# A minibinder on the surface of a bacterial four-helix bundle

The binder covers a stretch of helices and adjoining loops on its target, a bacterial four-helix bundle protein. Aromatic and aliphatic side chains lie there among serines, asparagines and lysines. All structures and binding effects described here are computed, and none is measured.

Target sequence: MRDDRHNYIVDLSFQVALKIVDFTEQLRQFRKFEMASQLFKSGTSIGANVREAQNAESKTDFIHKFKVAAKEAEETEYWLSLCNASASYPSPSSDLLQKIKSTILVISKIIGTSKRNIYN

Starting 90-residue minibinder: QGIEDMNEEELLSIVFAVVRVAKFIIDDKEEEGEGDSPIIQKVRSLLSQLVQAHQKFMQTDDSDKELREKYMKEMKELIKKLSDAMSKAQ

Here is the predicted structure of the unmutated complex.
Amino acid sequence: MRDDRHNYIVDLSFQVALKIVDFTEQLRQFRKFEMASQLFKSGTSIGANVREAQNAESKTDFIHKFKVAAKEAEETEYWLSLCNASASYPSPSSDLLQKIKSTILVISKIIGTSKRNIYN
Amino acid sequence: QGIEDMNEEELLSIVFAVVRVAKFIIDDKEEEGEGDSPIIQKVRSLLSQLVQAHQKFMQTDDSDKELREKYMKEMKELIKKLSDAMSKAQ
């Protein structure tokens, strides 16, 4: 039986990072080196920042790390969307496209639930 | 949209983060001498209920989809209430 007490946001962002590693390897096989480099950096930075958030000692630091992860996730989704739309590039899997969207949604919600509601 | 349409993995990711944020808020208010305020007591109560709903969800067999869906709905409702209380506490 799997231990379901693992940190799920860390697991979700790690799954994205693994799929980015695989897709950027495919991009390199197609000699798309600049896209592979950009995607590798942004796509693996998501989980790195989520992981750093787990060591935060304040709410401000915790949320800041998630804001950085959100920026990296939005950049990653943009690069993946370019690959998906362009005939010049291999297309990312539907699973990767879904997981990056899920990651953006979850991180956005985490940040949103943490903010003071100044509008009531 | 938002949280209501989230699948199991997405929801559980939010639960872990929201629990951490709630604990930070409680700790900060305790350090400020405001840990006994009515809004912080509400945050503590909702946090406890969310943790309990999560534990019951994790204890529910994968085959009992109706009971798992019930606990998912409870967690979604509690996250909304807890988010509102945390916003007012800050």

Each trial makes substitutions in the best binder so far, called the reference.

## Helix 1 and its flanks

What does E10N+R20H do? In binder helix 1, Glu10 hydrogen-bonds to target Ser102 and touches Val106, while Arg20 bonds to the backbone of target Gln54 and Ala56 and rests against Phe62.

The variant ranks far lower than the starting design, with no reliable placement on the target. Both side chains are shorter and may fall short of their partners.

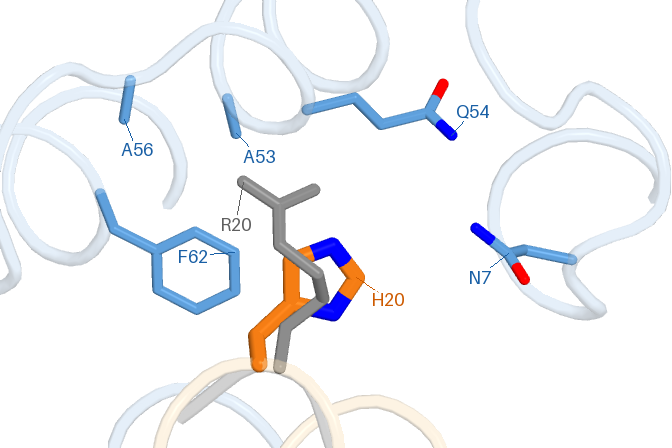
R20H near target Gln54, Ala56 and Phe62, with the old side chain gray, the new one orange and target residues blue. Dashes in these pictures mark polar contacts in a single prediction; the discussion ignores those that don't recur across predictions.

How does R20L+M58H fare? It again replaces binder Arg20, together with helix 2's Met58, which grazes target Tyr8.

The pair is predicted to weaken binding greatly, and the pose is uncertain. Leucine's side chain cannot donate arginine's hydrogen bonds, a plausible cost.

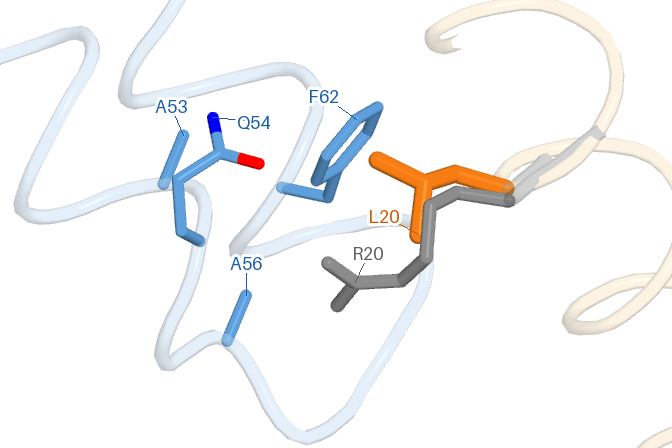
R20L, overlaid on the reference pose, beside target Gln54, Ala56 and Phe62.

What follows from M6L+F24A? Binder Met6, in a loop, touches target Leu105 and Lys109, and binder Phe24 lies against target Glu57, Ser58, Lys59 and Phe62.

By the model, this design is far less likely to bind. No dependable complex emerges, perhaps because a methyl group cannot cover the surface that the ring does.

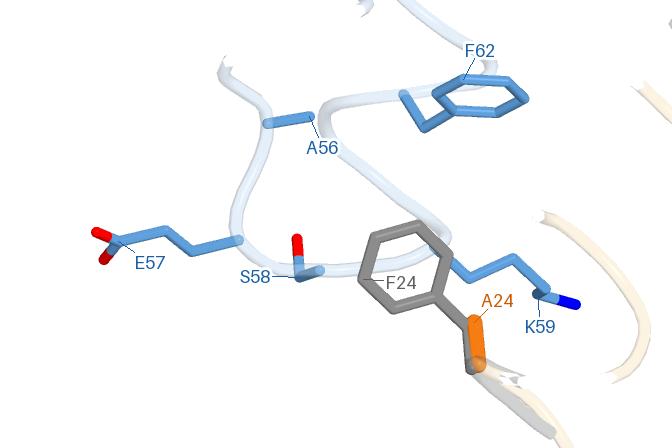
F24A, overlaid on the reference pose, with target Glu57, Ser58, Lys59 and Phe62.

What about R20P+S83V, which changes binder Arg20 beside target Phe62 and, in binder helix 3, Ser83 beside target Thr113?

It ranks far lower, and its position is unresolved. Proline removes arginine's contacts and may also distort the helix, since it lacks a backbone amide hydrogen.

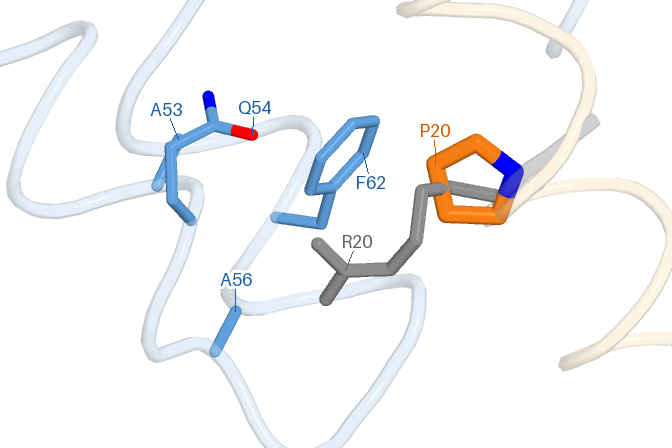
R20P, superposed on the reference pose, near target Gln54, Ala56 and Phe62.

How does S13D+F16K compare? Binder Ser13 sits against target Tyr8 and Ile9, hydrogen-bonding to the Tyr8 backbone, and binder Phe16 touches target Asn7.

Predicted binding weakens sharply, leaving no trustworthy contacts to inspect. Both substitutions bring charges into close contacts, where shedding water may be costly.

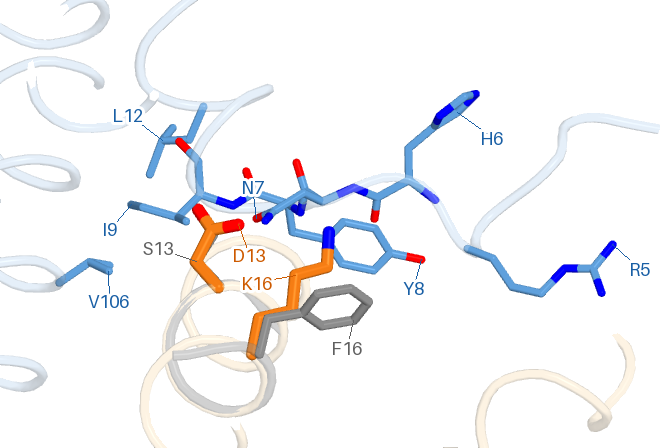
S13D+F16K, superposed on the reference pose, near target Asn7, Tyr8 and Ile9.

What happens with I3Q+F24L? Binder Ile3 brushes target Lys109 from a loop, while binder Phe24 covers target Glu57 through Lys59, plus Phe62.

The design ranks far lower and has no clear pose. Leucine is still hydrophobic, so the flat ring itself may matter, although I3Q could contribute.

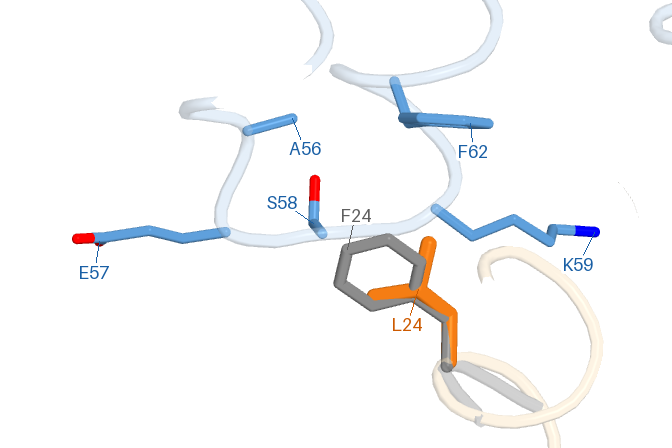
F24L, placed in the reference pose, beside target Glu57, Ser58, Lys59 and Phe62.

Where does E10D+F24A land? It shortens both the binder glutamate that reaches target Ser102 and the binder side chain beside target Ser58 and Phe62.

The model finds it far less likely to bind and cannot place it reliably. Aspartate keeps the charge, so lost reach, lost aromatic packing or both are likely causes.

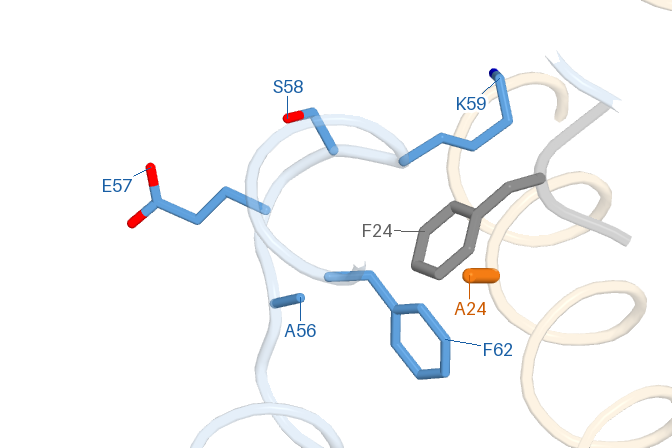
F24A with target Glu57, Ser58, Lys59 and Phe62.

What is the effect of F16K+S87E? Binder Phe16 meets target Asn7, and Ser87 in binder helix 3 touches target Arg116 and Asn117, bonding to the latter's backbone.

This variant ranks far lower. Binder Lys16 bonds to the backbone of target His6, while binder Glu87 retains only the Arg116 contact. Hydrogen bonds also vanish between binder Glu10 and target Ser102, and between binder Gln90 and target Ser114. The new bond apparently cannot offset such widespread losses.

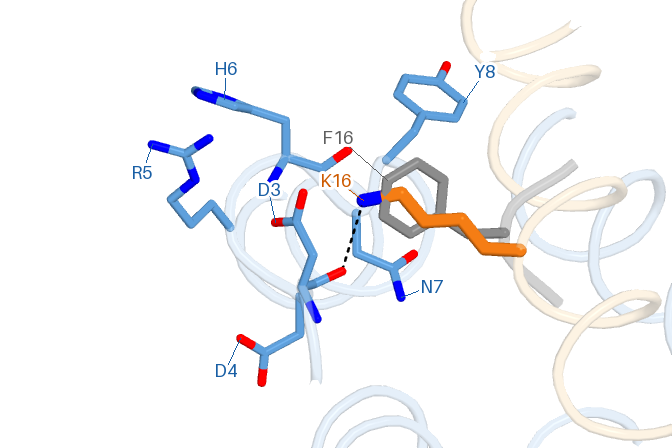
F16K among target His6, Asn7 and Tyr8.

What comes of E9L+E10D, given that binder Glu9 hydrogen-bonds to target Gln15 and binder Glu10 to target Ser102?

The substitutions are predicted to weaken binding severely. The pose is unsettled, but removing one carboxylate and pulling back its neighbour may undo these polar attachments.

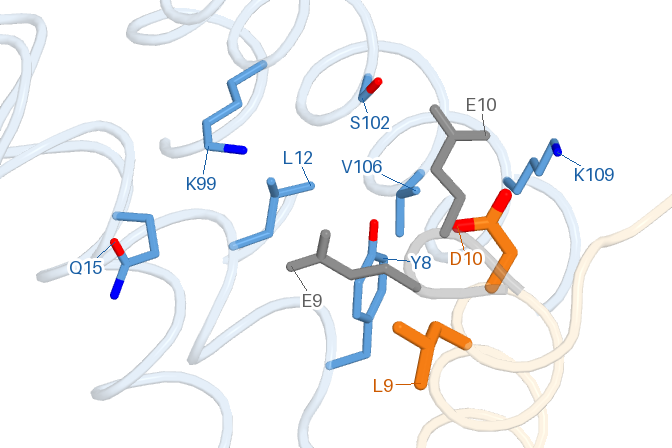
E9L+E10D near target Leu12, Gln15, Lys99 and Ser102.

And S13N+F24I? Binder Ser13 nestles against target Tyr8 and Ile9, and binder Phe24 lies along the target's Glu57–Ser58 loop.

It ranks far lower, without a credible pose. Asparagine may crowd the serine's site, and branched isoleucine may be a poor match for a ring.

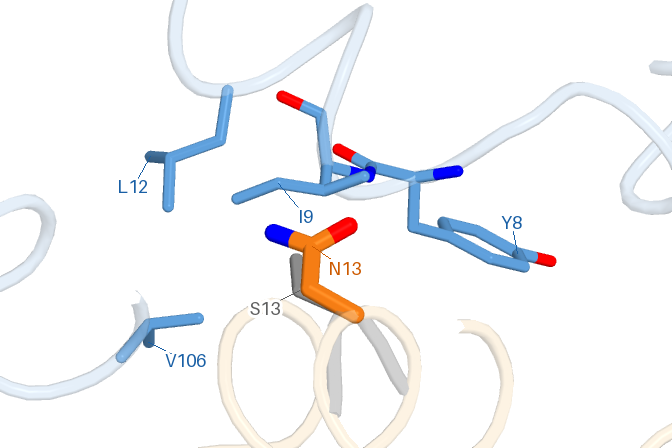
S13N, overlaid on the reference pose, with target Tyr8, Ile9, Leu12 and Val106.

## Around target Phe62 and the adjoining loop

What does V21I+D62E change? Binder Val21 touches target Lys59, Phe62 and Ser114, whereas binder Asp62, in a loop, has no lasting target contact.

The design ranks higher and becomes the reference, carrying both substitutions forward. Binder Ile21 keeps target Phe62 and Ser114, leaves Lys59 and reaches Ile63 and Thr113. Elsewhere, binder Ser13 gains target Val106, though some contacts lapse, including binder Ile25 with target Lys59. Isoleucine's extra carbon probably fills hydrophobic space. Binder Glu62 still lacks a steady contact, making V21I the likelier cause without proving it.

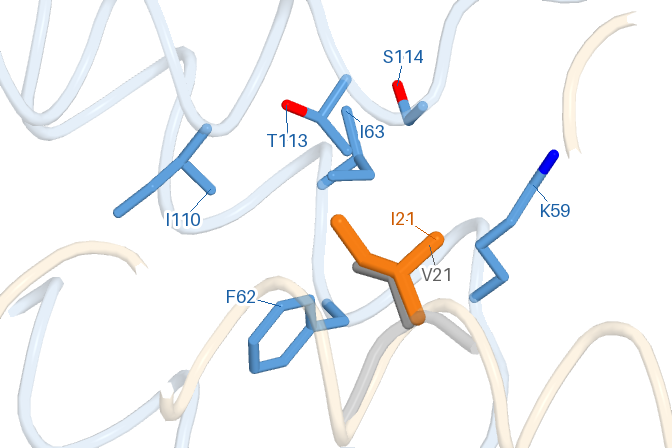
V21I among target Phe62, Ile63, Thr113 and Ser114.

How does D27R+Q52A fare, when neither binder Asp27 nor binder Gln52 consistently touches the target?

It ranks about level with the reference, which stays. Binder Arg27 bonds to the backbone of target Glu57, and binder Ile25 regains target Lys59. A hydrogen bond at the rim may gain little over bonding to water.

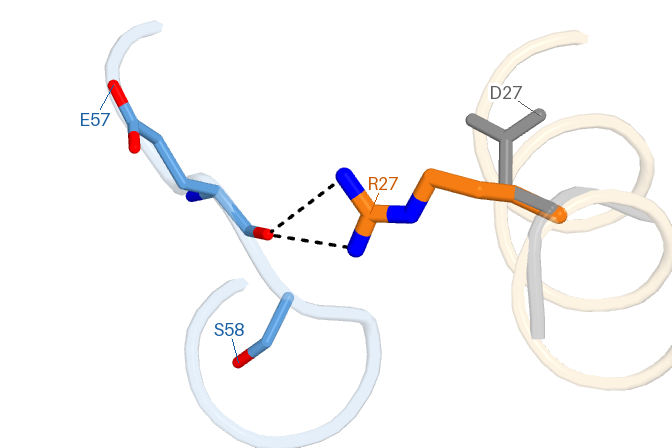
D27R beside target Glu57 and Ser58.

What results from V19W+I21V? Binder Val19 has no regular target partner, and binder Ile21 contacts target Phe62, Ile63, Thr113 and Ser114.

By the model, binding becomes far less likely. Binder Trp19 reaches target Met1, while binder Val21 returns to its starting contacts. The reference's salt bridge from binder Glu9 to target Lys99 disappears, as does the bond from binder Ser13 to target Tyr8. This fits a preference for isoleucine, though bulky tryptophan could also shift the helix.

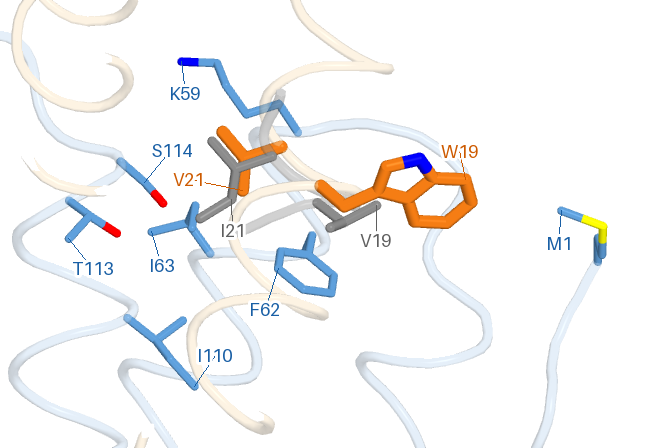
V19W+I21V with target Met1, Phe62, Ile63 and Ser114.

## From the binder's first loop along helix 1

Where does M6L+A17G rank? Binder Met6 lies against target Leu105 and Lys109, and binder Ala17 against target Phe62 and Ile110.

It ranks higher, and both substitutions enter the reference. Binder Leu6 keeps only Leu105, binder Gly17 just skims alanine's partners, and binder Ser83 regains target Thr113. These contacts do not readily explain the gain. Losing the methyl might let the helix settle closer, but neither substitution is tested alone.

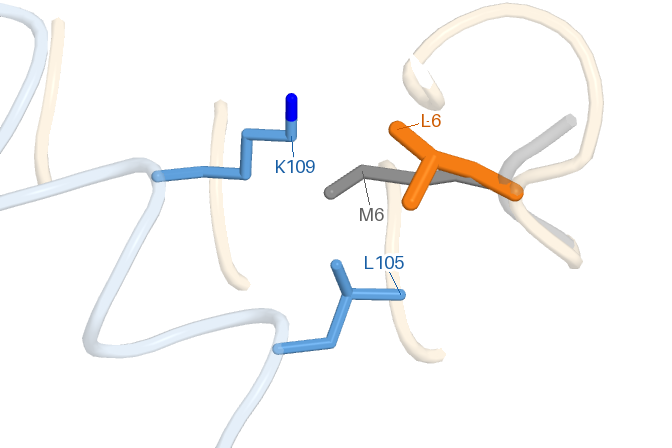
M6L beside target Leu105 and Lys109.

What does F16L+K80Y do? Binder Phe16 rests on target Asn7, and Lys80 in binder helix 3 has no persistent target contact.

The pair is predicted to weaken binding. Binder Leu16 shifts to target Tyr8, and binder Tyr80 finds no steady partner. The salt bridge from binder Glu9 and the hydrogen bond from binder Ser13 are again lost, which may explain the decline.

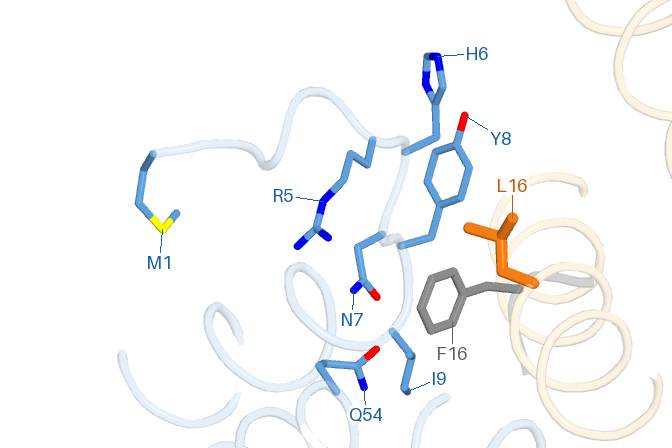
F16L near target Asn7, Tyr8 and Ile9.

How about F16L+D27R, which replaces the same ring at target Asn7 along with the binder's unengaged Asp27?

Predicted binding is essentially unchanged, and the reference stands. Here binder Leu16 stays on target Asn7 and binder Arg27 bonds to the backbone of target Glu57, while binder Ser87 loses a backbone bond to target Asn117. Leucine thus seems tolerable in some settings: the previous decline may involve K80Y, or Arg27 may offset a cost here.

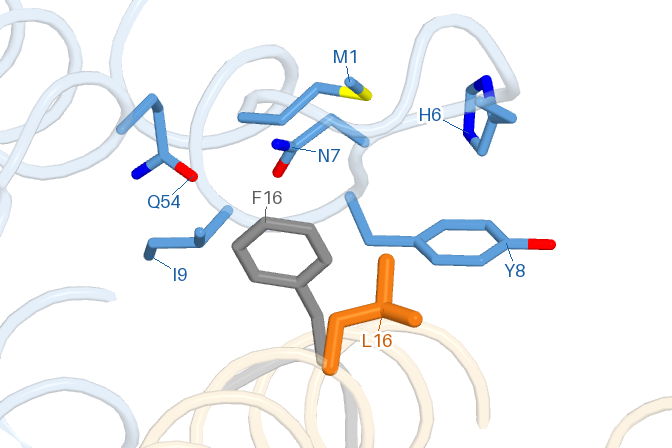
F16L with target His6, Asn7 and Tyr8.

What is the effect of R20A+F24I? In this reference, binder Arg20 simply leans on target Phe62, while binder Phe24 keeps its starting partners.

The variant ranks far lower, and no convincing complex forms. Both substitutions probably strip packing from around target Phe62.

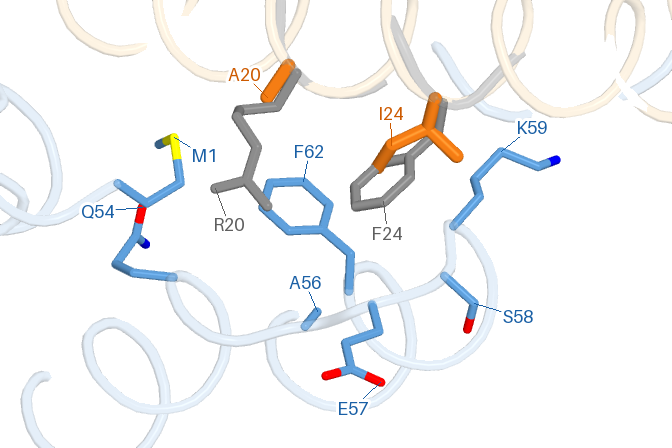
R20A+F24I, overlaid on the reference pose, near target Glu57, Lys59 and Phe62.

## The whole interface

The best design carries M6L+A17G+V21I+D62E. It ranks far higher than the start, and its interface is predicted with confidence.

Final sequence: QGIEDLNEEELLSIVFGVVRIAKFIIDDKEEEGEGDSPIIQKVRSLLSQLVQAHQKFMQTDESDKELREKYMKEMKELIKKLSDAMSKAQ

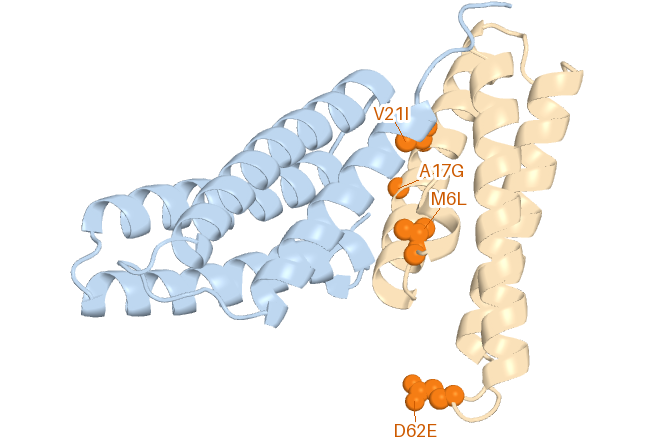
The final complex, with the target pale blue, the binder pale orange and side chains that differ from the start as orange spheres.

The predictions favor a binder helix fitted against target Phe62, Ile63 and Ile110, with isoleucine at binder position 21, long arginine at 20 and aromatic phenylalanine at 24. They also favor tiny Gly17 paired with Leu6 in the binder.

Around that core, they favor keeping binder Glu9 for target Lys99, binder Glu10 for target Ser102, small polar Ser13 for target Tyr8, and a hydrophobic residue at binder position 16 for target Asn7. Binder Ser87 and Gln90 supply hydrogen bonds around target Ser114 and Asn117.

The predictions argue against shortening binder Glu10 or Arg20, removing the ring at 24, enlarging Ser13 or putting lysine at 16, and an added rim bond from position 27 brings no clear gain. Because every trial pairs its substitutions, these preferences for individual positions remain inferences.